Biochemist: A cysteine stands out at this site, the second of an adjacent pair in a loop crowded with charged side chains. It belongs to our target, a bacterial DUF1272 domain-containing protein.

The target sequence is: MSPAPIPSATATRWPERSRSMLELRPNCECCDRDLPPASPDARICTFECTFCADCTDEILGGICPNCGGNLVARPIRPAGALLRHPPSSQRVLKTNGCPSEAR

The starting minibinder, 93 residues long, is: DYFKEKYKNLSIKQLLKAFKQVLREAGAAGYTRQLMTILLRYKHGRERGTMSPEDLRKNVEAFLKENGIPEDKAAELRALREVFIIQVQKALQ

In silico complex, binder last:
Amino acid sequence: MSPAPIPSATATRWPERSRSMLELRPNCECCDRDLPPASPDARICTFECTFCADCTDEILGGICPNCGGNLVARPIRPAGALLRHPPSSQRVLKTNGCPSEAR
Amino acid sequence: DYFKEKYKNLSIKQLLKAFKQVLREAGAAGYTRQLMTILLRYKHGRERGTMSPEDLRKNVEAFLKENGIPEDKAAELRALREVFIIQVQKALQ
């Protein structure tokens, strides 16, 4: 859920349910790798938690440690759409890496 | 040294498998996620210019001491660490 971080996006994260936009988060939560919108490396769960392919494969086994759901390749937003709907700048990093499984 | 020669031509992916295998042989498979986190943070921190080989050496050494890895396996993991540094540097080029 929304939530902007301390550097808040200017709108609420989920202003209305029918208008939510896929959030393109900037980094892998496990290893902090940059995952810009065009990166083919980003993997997301249903709640848009974001991890790189390396961590998905080598640490997480394809399973989100936050919700327990699967991780899939993140869609690439076309450049024109990025101008209208820019990516998130909120970085999230798990302090001790991704040691835990979600249940 | 002998272990560095054993591993010198492995790709990054093959090296990660080798790290996991040496941990299994040491009876330390329970620490696999911790070590993979250290290695992947190094790899991606080198891409961003935020980590150095000395950072990896410190972090692996702390991992070995904290988890009581037997010395013969610790020596093998240190050699893998040095080859990993080389292969990550090559991938940046």
């Amino acid at each position: 859920m929304s939530p902007a971080p301390i550097p808040s996006a200017t709108a609420t994260r989920w202003p209305e349910r029918s208008r939510s936009m896929l959030e393109l988060r900037p980094n892998c939560e496990c290893c902090d790798r940059d995952l810009p919108p065009a990166s083919p490396d980003a993997r997301i769960c249903t709640f848009e938690c974001t991890f790189c392919a390396d961590c998905t494969d080598e640490i997480l086994g394809g399973i989100c440690p936050n919700c327990g759901g699967n991780l899939v390749a993140r869609p690439i937003r076309p450049a024109g759409a990025l101008l209208r709907h820019p990516p998130s700048s909120q970085r999230v990093l798990k302090t001790n890496g991704c040691p835990s499984e979600a249940r | 040294d002998y272990f560095k020669e054993k591993y010198k031509n492995l790709s990054i992916k093959q090296l990660l498998k080798a790290f996991k295998q040496v941990l299994r042989e040491a009876g330390a498979a329970g620490y696999t996620r911790q070590l993979m986190t250290i290695l992947l943070r190094y790899k991606h921190g080198r891409e961003r210019g935020t980590m150095s080989p000395e950072d990896l050496r410190k972090n692996v050494e702390a991992f070995l001491k904290e988890n009581g890895i037997p010395e013969d396996k610790a020596a093998e993991l240190r050699a893998l660490r040095e080859v990993f540094i080389i292969q990550v540097q090559k991938a940046l080029q």

How do they meet?

Structural biologist: All the structures here are models, and the effects on binding are computed from them, not measured. The binder's third helix lies across that cysteine, target C31, and the target helix carrying D54, C55, E58 and I59. It also reaches a loop near the target's C-terminus, while the binder's second helix meets target E58.

Biochemist: What does R48K do in the binder's third helix?

Structural biologist: Binder R48 forms a salt bridge and a backbone hydrogen bond with target D32, rests against target D34, and sits near the like charge of target R91. The predicted effect is positive, so this mutant becomes the working design. Lysine keeps the D32 interactions and stays near R91, but the D34 packing goes, as does binder R41's contact with target L93. These contacts don't explain the gain.

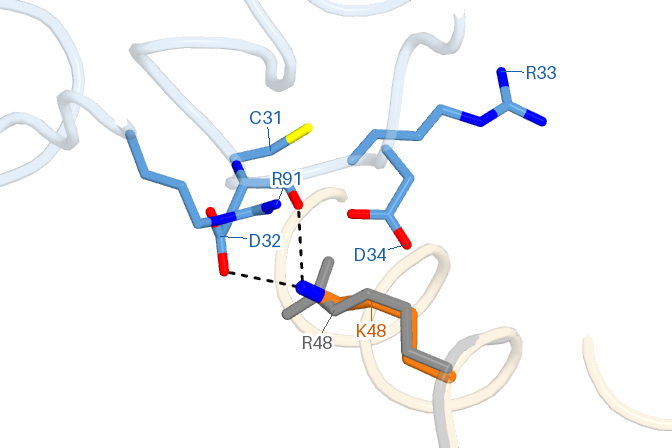
R48K beside target D32, D34 and R91, with the old side chain gray, the new one orange and target residues blue. Here and below, any dashes link polar atoms that lie close in one sampled model; the text follows the consensus of the predictions, so the two can differ.

Biochemist: What about L16V, L40F and E47Y together?

Structural biologist: Binder L16 touches target E58, L40 nestles against target D54, C55, E58 and I59, and E47 pairs with target R33. This mutant is a far poorer predicted binder. Valine still reaches E58 and phenylalanine keeps leucine's partners, also touching target C31, but tyrosine loses the salt bridge. That loss or crowding by the phenyl ring could be responsible.

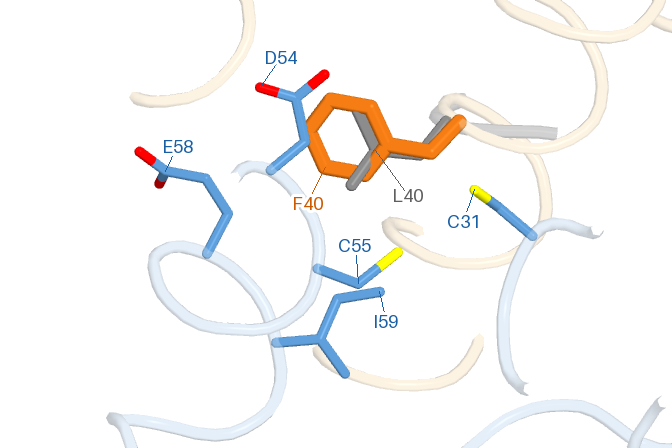
L40F among target C31, D54, C55, E58 and I59.

Biochemist: And L40T with R81E and Q89E?

Structural biologist: Binder L40 lies against the target helix, whereas R81 and Q89, in the binder's fifth helix, have no lasting target contact. The mutant comes out far behind in the prediction, with no reliable placement on the target. Small, polar threonine may cover leucine's patch poorly, though the added negative charge could also matter.

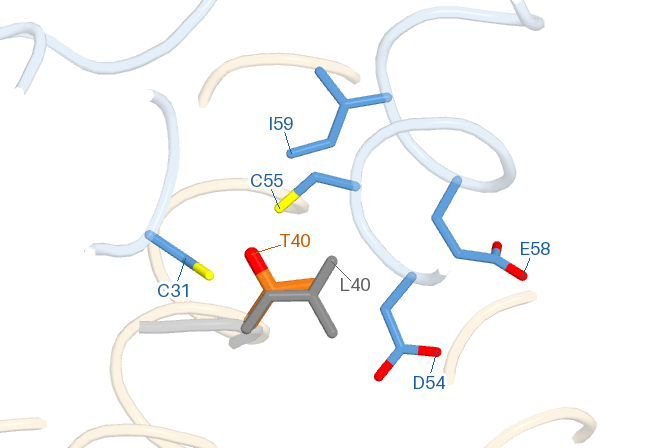
L40T with target C31, D54, C55, E58 and I59.

Biochemist: How does K43A fare alone?

Structural biologist: Binder K43 makes a salt bridge to target D54, close to the positive charge of target R33. The edit is expected to hurt. Alanine reaches neither residue, and although packing shifts elsewhere along the helix, the likely lesson is that the attraction to D54 outweighs the nearby repulsion.

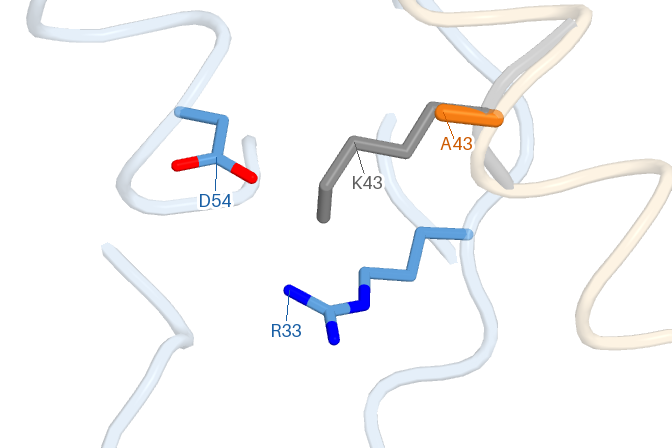
K43A near target R33 and D54.

Biochemist: What happens with just L40I?

Structural biologist: That replaces the leucine sitting on target D54, C55, E58 and I59, and it is predicted to destabilize the complex. Isoleucine touches all of those and target C31, so missing partners aren't the cause. Its branch next to the backbone probably suits the helix, or the shape of this surface, less well.

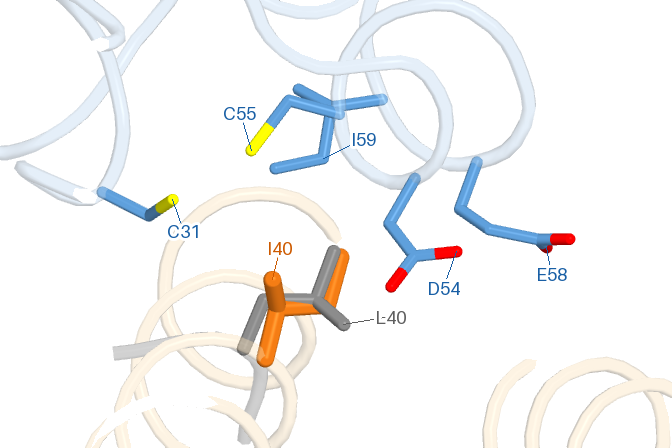
L40I against target C31, D54, C55, E58 and I59.

Biochemist: Suppose the edits are K20R, R33W and R41K.

Structural biologist: Binder K20 engages both the charge and the backbone of target E58. Binder R33 hydrogen-bonds to target I59's backbone and touches target I59 and E101. Binder R41 lies on target C31 and bonds to the backbone of target C30 and K94. The prediction is about level, so the working design stays. Arginine keeps hold of E58 and adds packing, tryptophan moves onto target C98, P99 and S100, and lysine retains only the C31 contact. Gains and losses may cancel.

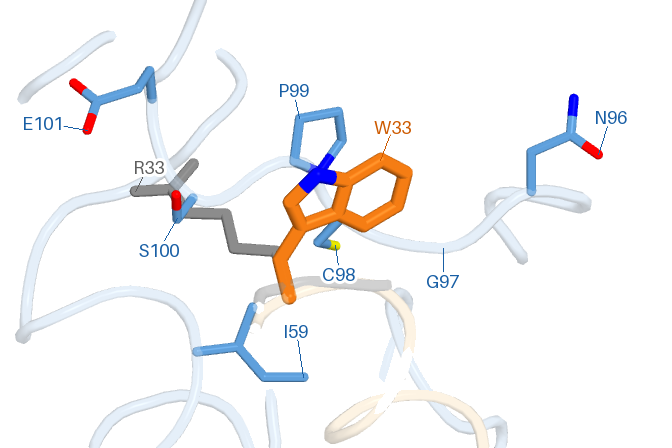
R33W with target I59 and the loop from N96 to E101.

Biochemist: What of L16Y, K20F and R41T?

Structural biologist: Binder L16 and K20 both meet target E58, while R41 links the target's cysteine loop to its K94 backbone. The predicted effect is strongly negative, and no dependable arrangement emerges. Phenylalanine cannot form a salt bridge and threonine lacks arginine's reach, but the blame can't be assigned to one edit.

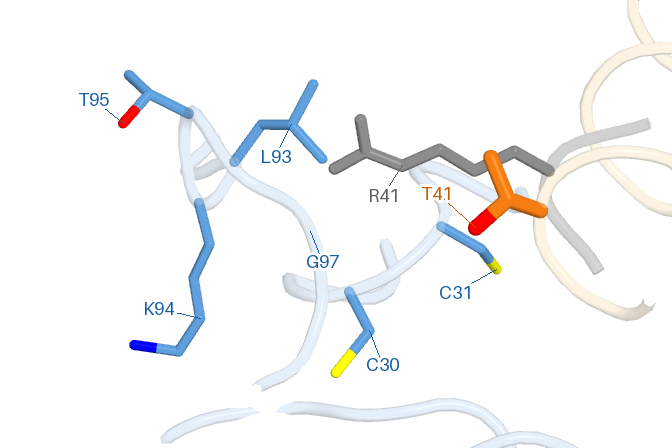
R41T near target C30, C31, L93, K94 and T95.

Biochemist: How about R33A, R41N and E47K?

Structural biologist: Binder R33 contacts target I59 and E101, R41 bonds to target backbone, and E47 pairs with the target's own R33. These edits are expected to hurt badly. Alanine touches target S100, asparagine only grazes target C30, C31 and G97, and lysine finds no steady partner. Hydrogen bonds from binder H44 to target D54 and binder K48 to target D32 also disappear. Shortened side chains and a reversed charge plausibly loosen the whole helix.

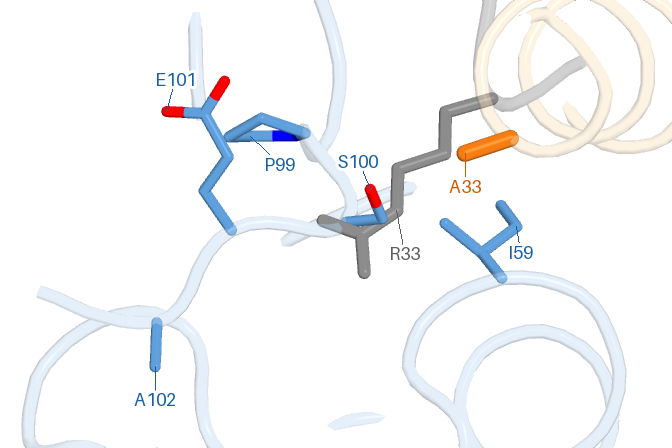
Binder R33A beside target I59, P99, S100 and E101.

Biochemist: And R41P, E47Q and K48H?

Structural biologist: All three original residues grip the cysteine loop, at target C30 and C31, R33, and D32 respectively. The mutant falls far behind in the prediction, and its position on the target is uncertain. Proline probably disturbs the third helix, while the other edits remove charges that make salt bridges.

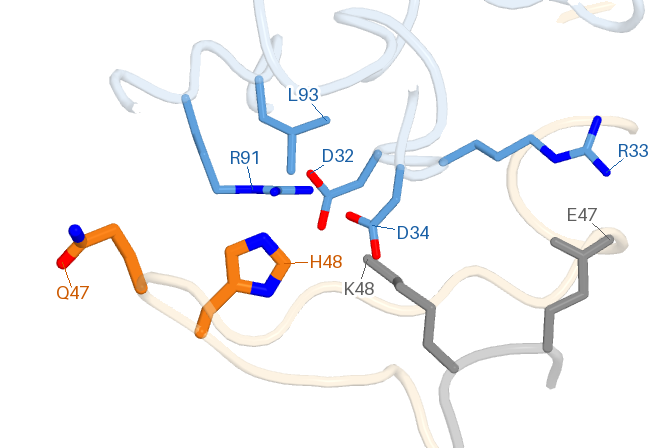
K48H and E47Q overlaid on the working design's pose, near target D32, R33, D34 and R91.

Biochemist: What do G30P, R33Y and K65R give?

Structural biologist: Binder G30 just brushes target E101, binder R33 contacts target I59 and E101, and K65, in the fourth helix, has no steady partner. This is a better predicted binder, and all three edits enter the working design. Tyrosine settles on target C98 and P99, while the new proline and arginine make no stable target contact. Binder T37 gains contact with target G97, and R41 adds a hydrogen bond to target T95's backbone. Aromatic rings stack well on proline, which may help seat this loop, but tyrosine's share isn't isolated.

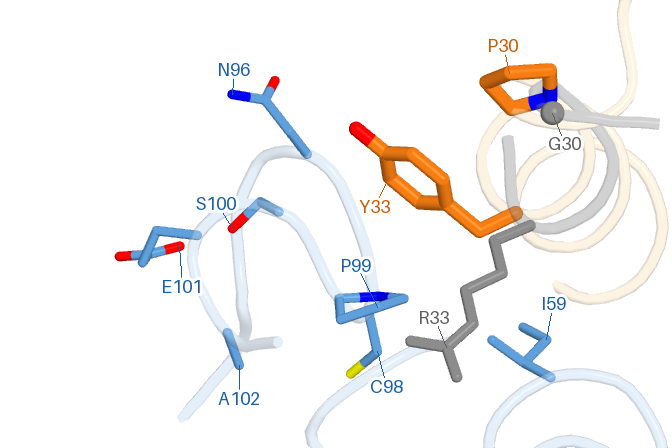
R33Y and G30P with target I59, C98, P99 and E101.

Biochemist: From there, what about K20P, L40E and R41K?

Structural biologist: Binder K20 holds target E58, L40 covers target D54, C55 and I59, and R41 now bonds to the backbone of target C30, K94 and T95. The combination is predicted to destabilize the complex severely, leaving no trustworthy pose. Proline may distort the second helix, and glutamate would put a negative charge beside target D54.

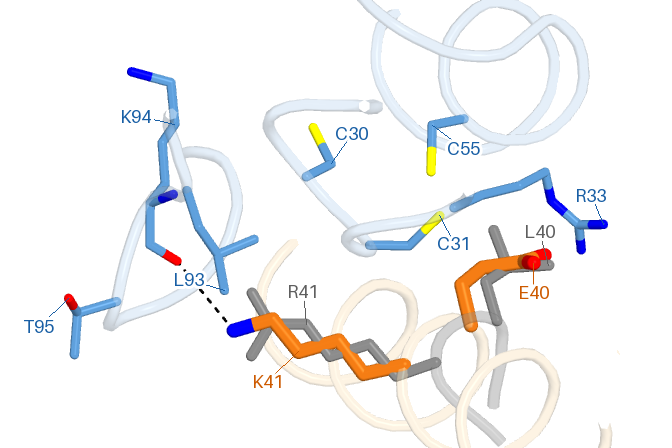
R41K and L40E among target C30, C31, C55, K94 and T95.

Biochemist: What does K90R do?

Structural biologist: Binder K90 is in the fifth helix, without a steady target contact. The prediction is essentially unchanged, and the edit isn't kept. Arginine finds no partner either, as might be expected for a similar side chain away from the interface. A salt bridge from binder K13 to target E58 drops out, at no evident cost.

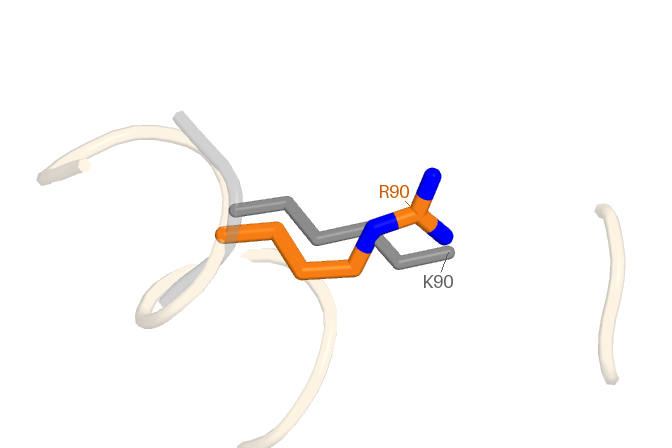
K90R, with no target residue close enough to draw.

Biochemist: And K13Q, L40Y and R41Q?

Structural biologist: Binder K13 supplies that bridge to E58, L40 sits on the target helix, and R41 spans the target loops. The predicted effect is large and negative. The pose is too uncertain to read contacts from, but tyrosine may be too bulky here, and the glutamines strip positive charge from a binder facing an acidic patch.

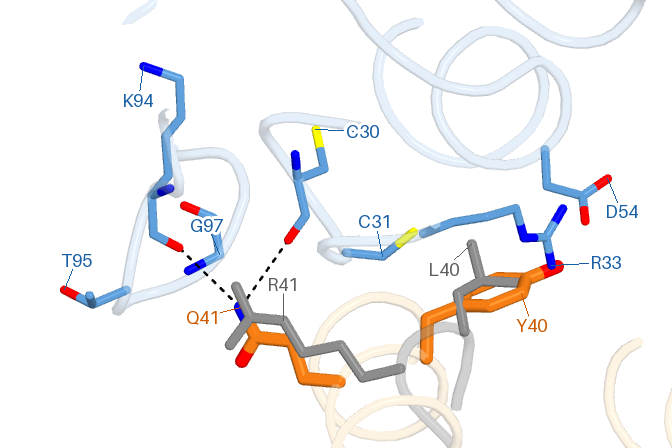
L40Y and R41Q near target C30, C31, D54, K94 and T95.

Biochemist: Where do Y33D, R41E and K43H lead?

Structural biologist: Binder Y33 rests on target C98 and P99, R41 donates hydrogen bonds to target backbone, and K43 pairs with target D54. This mutant is a much poorer predicted binder, with no settled way of docking. Glutamate cannot replace arginine as a donor, and a more negative helix is probably repelled by the target's acidic residues.

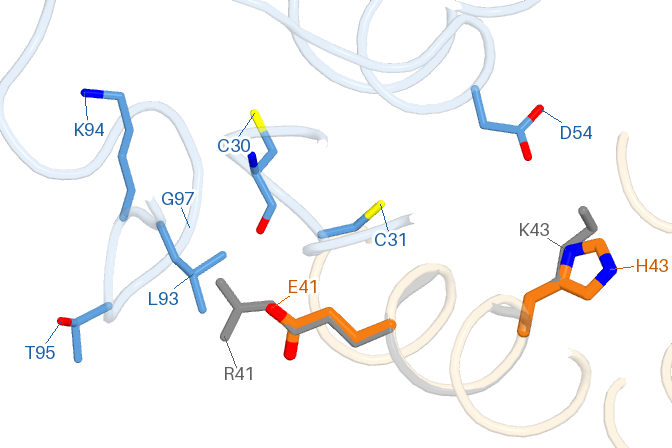
R41E and K43H overlaid on the working design's pose, near target C30, C31, D54 and K94.

Biochemist: How do K20A, Y33Q and M36F fare?

Structural biologist: Binder K20 bonds to target E58, Y33 lies on target C98 and P99, and M36 touches target I59. The mutant comes out well behind in the prediction. Alanine loses E58, glutamine contacts I59 and P99, and phenylalanine meets E58 and I59. Binder T37 gains a hydrogen bond to target C98's backbone, while R41 loses its bond to target T95. The new contacts apparently can't repay the lost salt bridge and tyrosine ring.

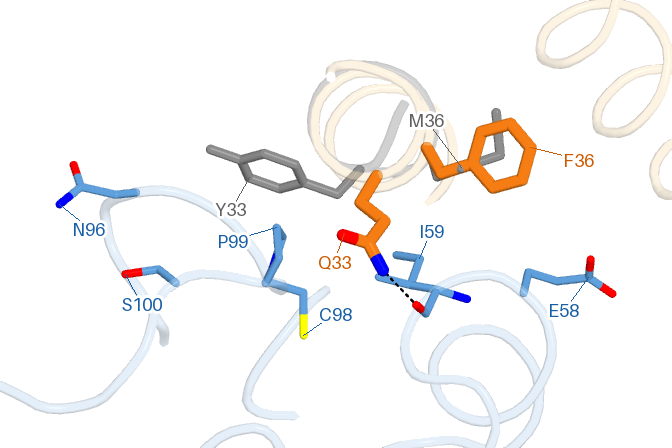
Y33Q and M36F with target E58, I59, C98 and P99.

Biochemist: What about L16K, R41Y and K48A?

Structural biologist: Binder L16 leans on target E58, R41 bonds to target C30, K94 and T95, and K48 pairs with target D32. The edits are expected to hurt greatly, and the model offers no convincing complex. Alanine cannot keep the salt bridge, and a rigid tyrosine is unlikely to reproduce arginine's hydrogen bonds.

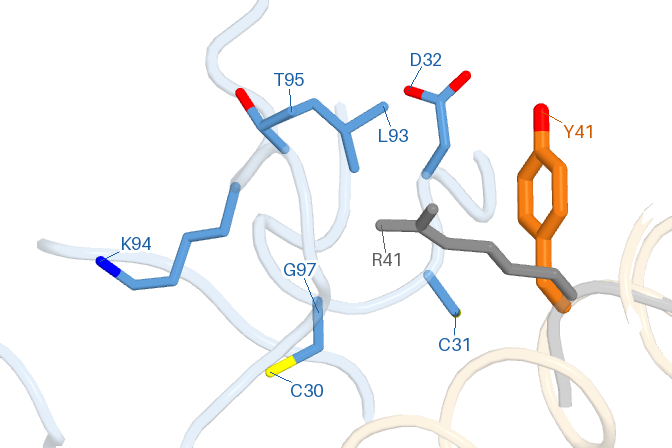
R41Y among target C30, C31, D32, K94 and T95.

Biochemist: And R24P by itself?

Structural biologist: Binder R24, in the second helix, has no regular contact with the target. The predicted effect is negative. Proline makes no contact either, so the interface gives no explanation. It may strain the helix that presents binder K13, L16 and K20 to target E58.

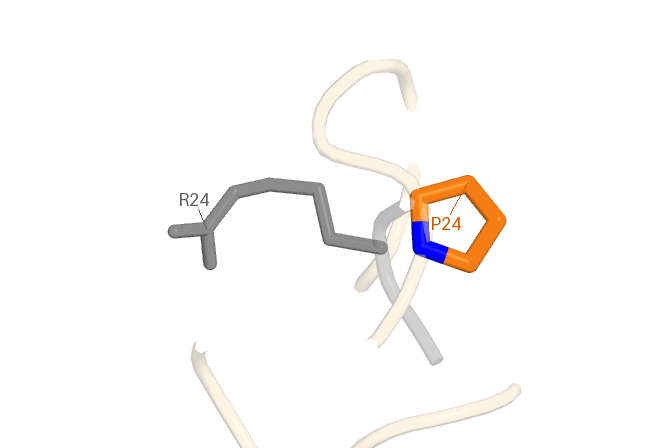
R24P, with no target residue near enough to show.

Biochemist: What comes of K20N, E47Q and K48Y?

Structural biologist: The original residues form salt bridges with target E58, R33 and D32 respectively. Replacing them is predicted to destabilize the complex sharply, and the binder can't be placed with confidence. Each replacement is neutral, so lost charge pairing at both ends of the site is a likely cause.

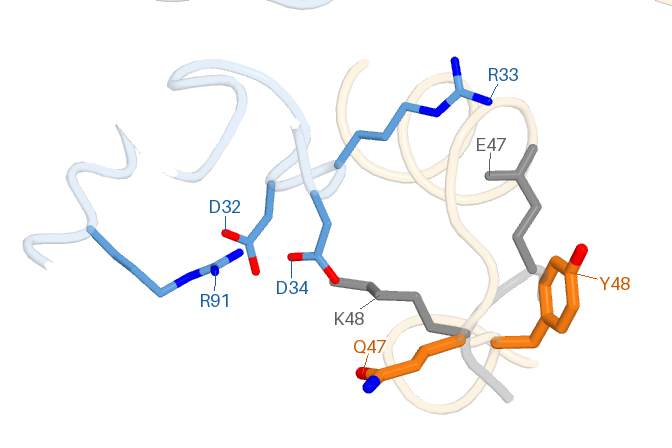
K48Y and E47Q beside target D32, R33, D34 and R91.

Biochemist: How about L16Y, A79G and I85R?

Structural biologist: Binder L16 touches target E58, while A79 and I85, in the fifth helix, have no steady target partners. The mutant comes out ahead in the prediction and becomes the working design. Tyrosine still lies against E58, and the other two positions remain without contacts. A broader ring might cover the glutamate better, but the contacts don't explain the gain or single out an edit.

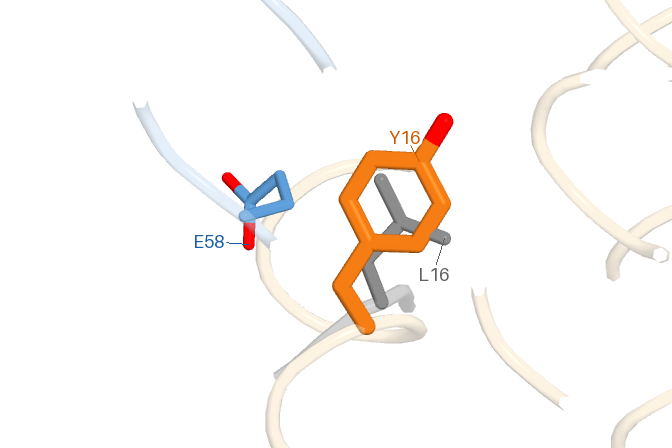
L16Y against target E58.

Biochemist: Which design is best overall?

Structural biologist: That one, a far better predicted binder than the start, with a confidently modelled interface. It carries L16Y, G30P, R33Y, R48K, K65R, A79G and I85R.

Its sequence is: DYFKEKYKNLSIKQLYKAFKQVLREAGAAPYTYQLMTILLRYKHGREKGTMSPEDLRKNVEAFLRENGIPEDKAAELRGLREVFRIQVQKALQ

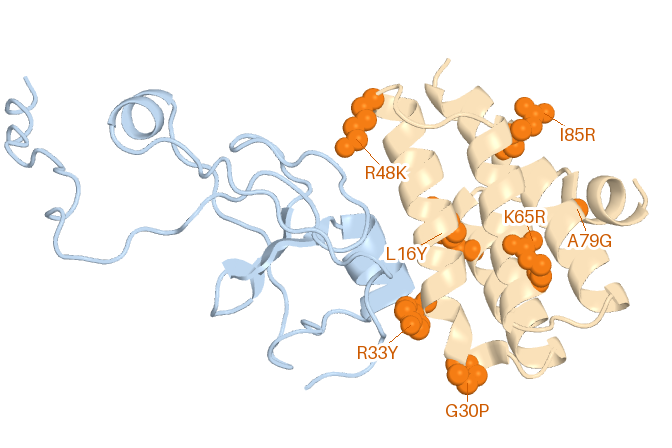
The whole final complex, with the target pale blue, the binder pale orange and side chains that differ from the start as orange spheres.

Biochemist: So what does this target want from a binder?

Structural biologist: The predictions favor a helix with a nonpolar center and matched charges around it. At the center, binder M36 and L40 cover target I59, and binder H44 lies on target C31 while bonding to D54. Position 40 prefers leucine even over isoleucine. Arginine at 41 ties together the backbones of the target's loops; every mutant replacing it falls far behind except one with lysine, though none changes it alone.

Around that center, the predictions favor positive side chains at binder 20 for target E58 and at 43 for target D54, lysine at 48 for target D32, and glutamate at 47 for target R33. Tyrosines at binder 33, against target C98 and P99, and at 16, against target E58, belong to favored combinations, although neither is isolated.

The things to avoid are removing or reversing those paired charges, acidic residues facing the target's acidic patch, reshaping position 40, and proline within the contact helices, where only position 30 carries one in a favored design.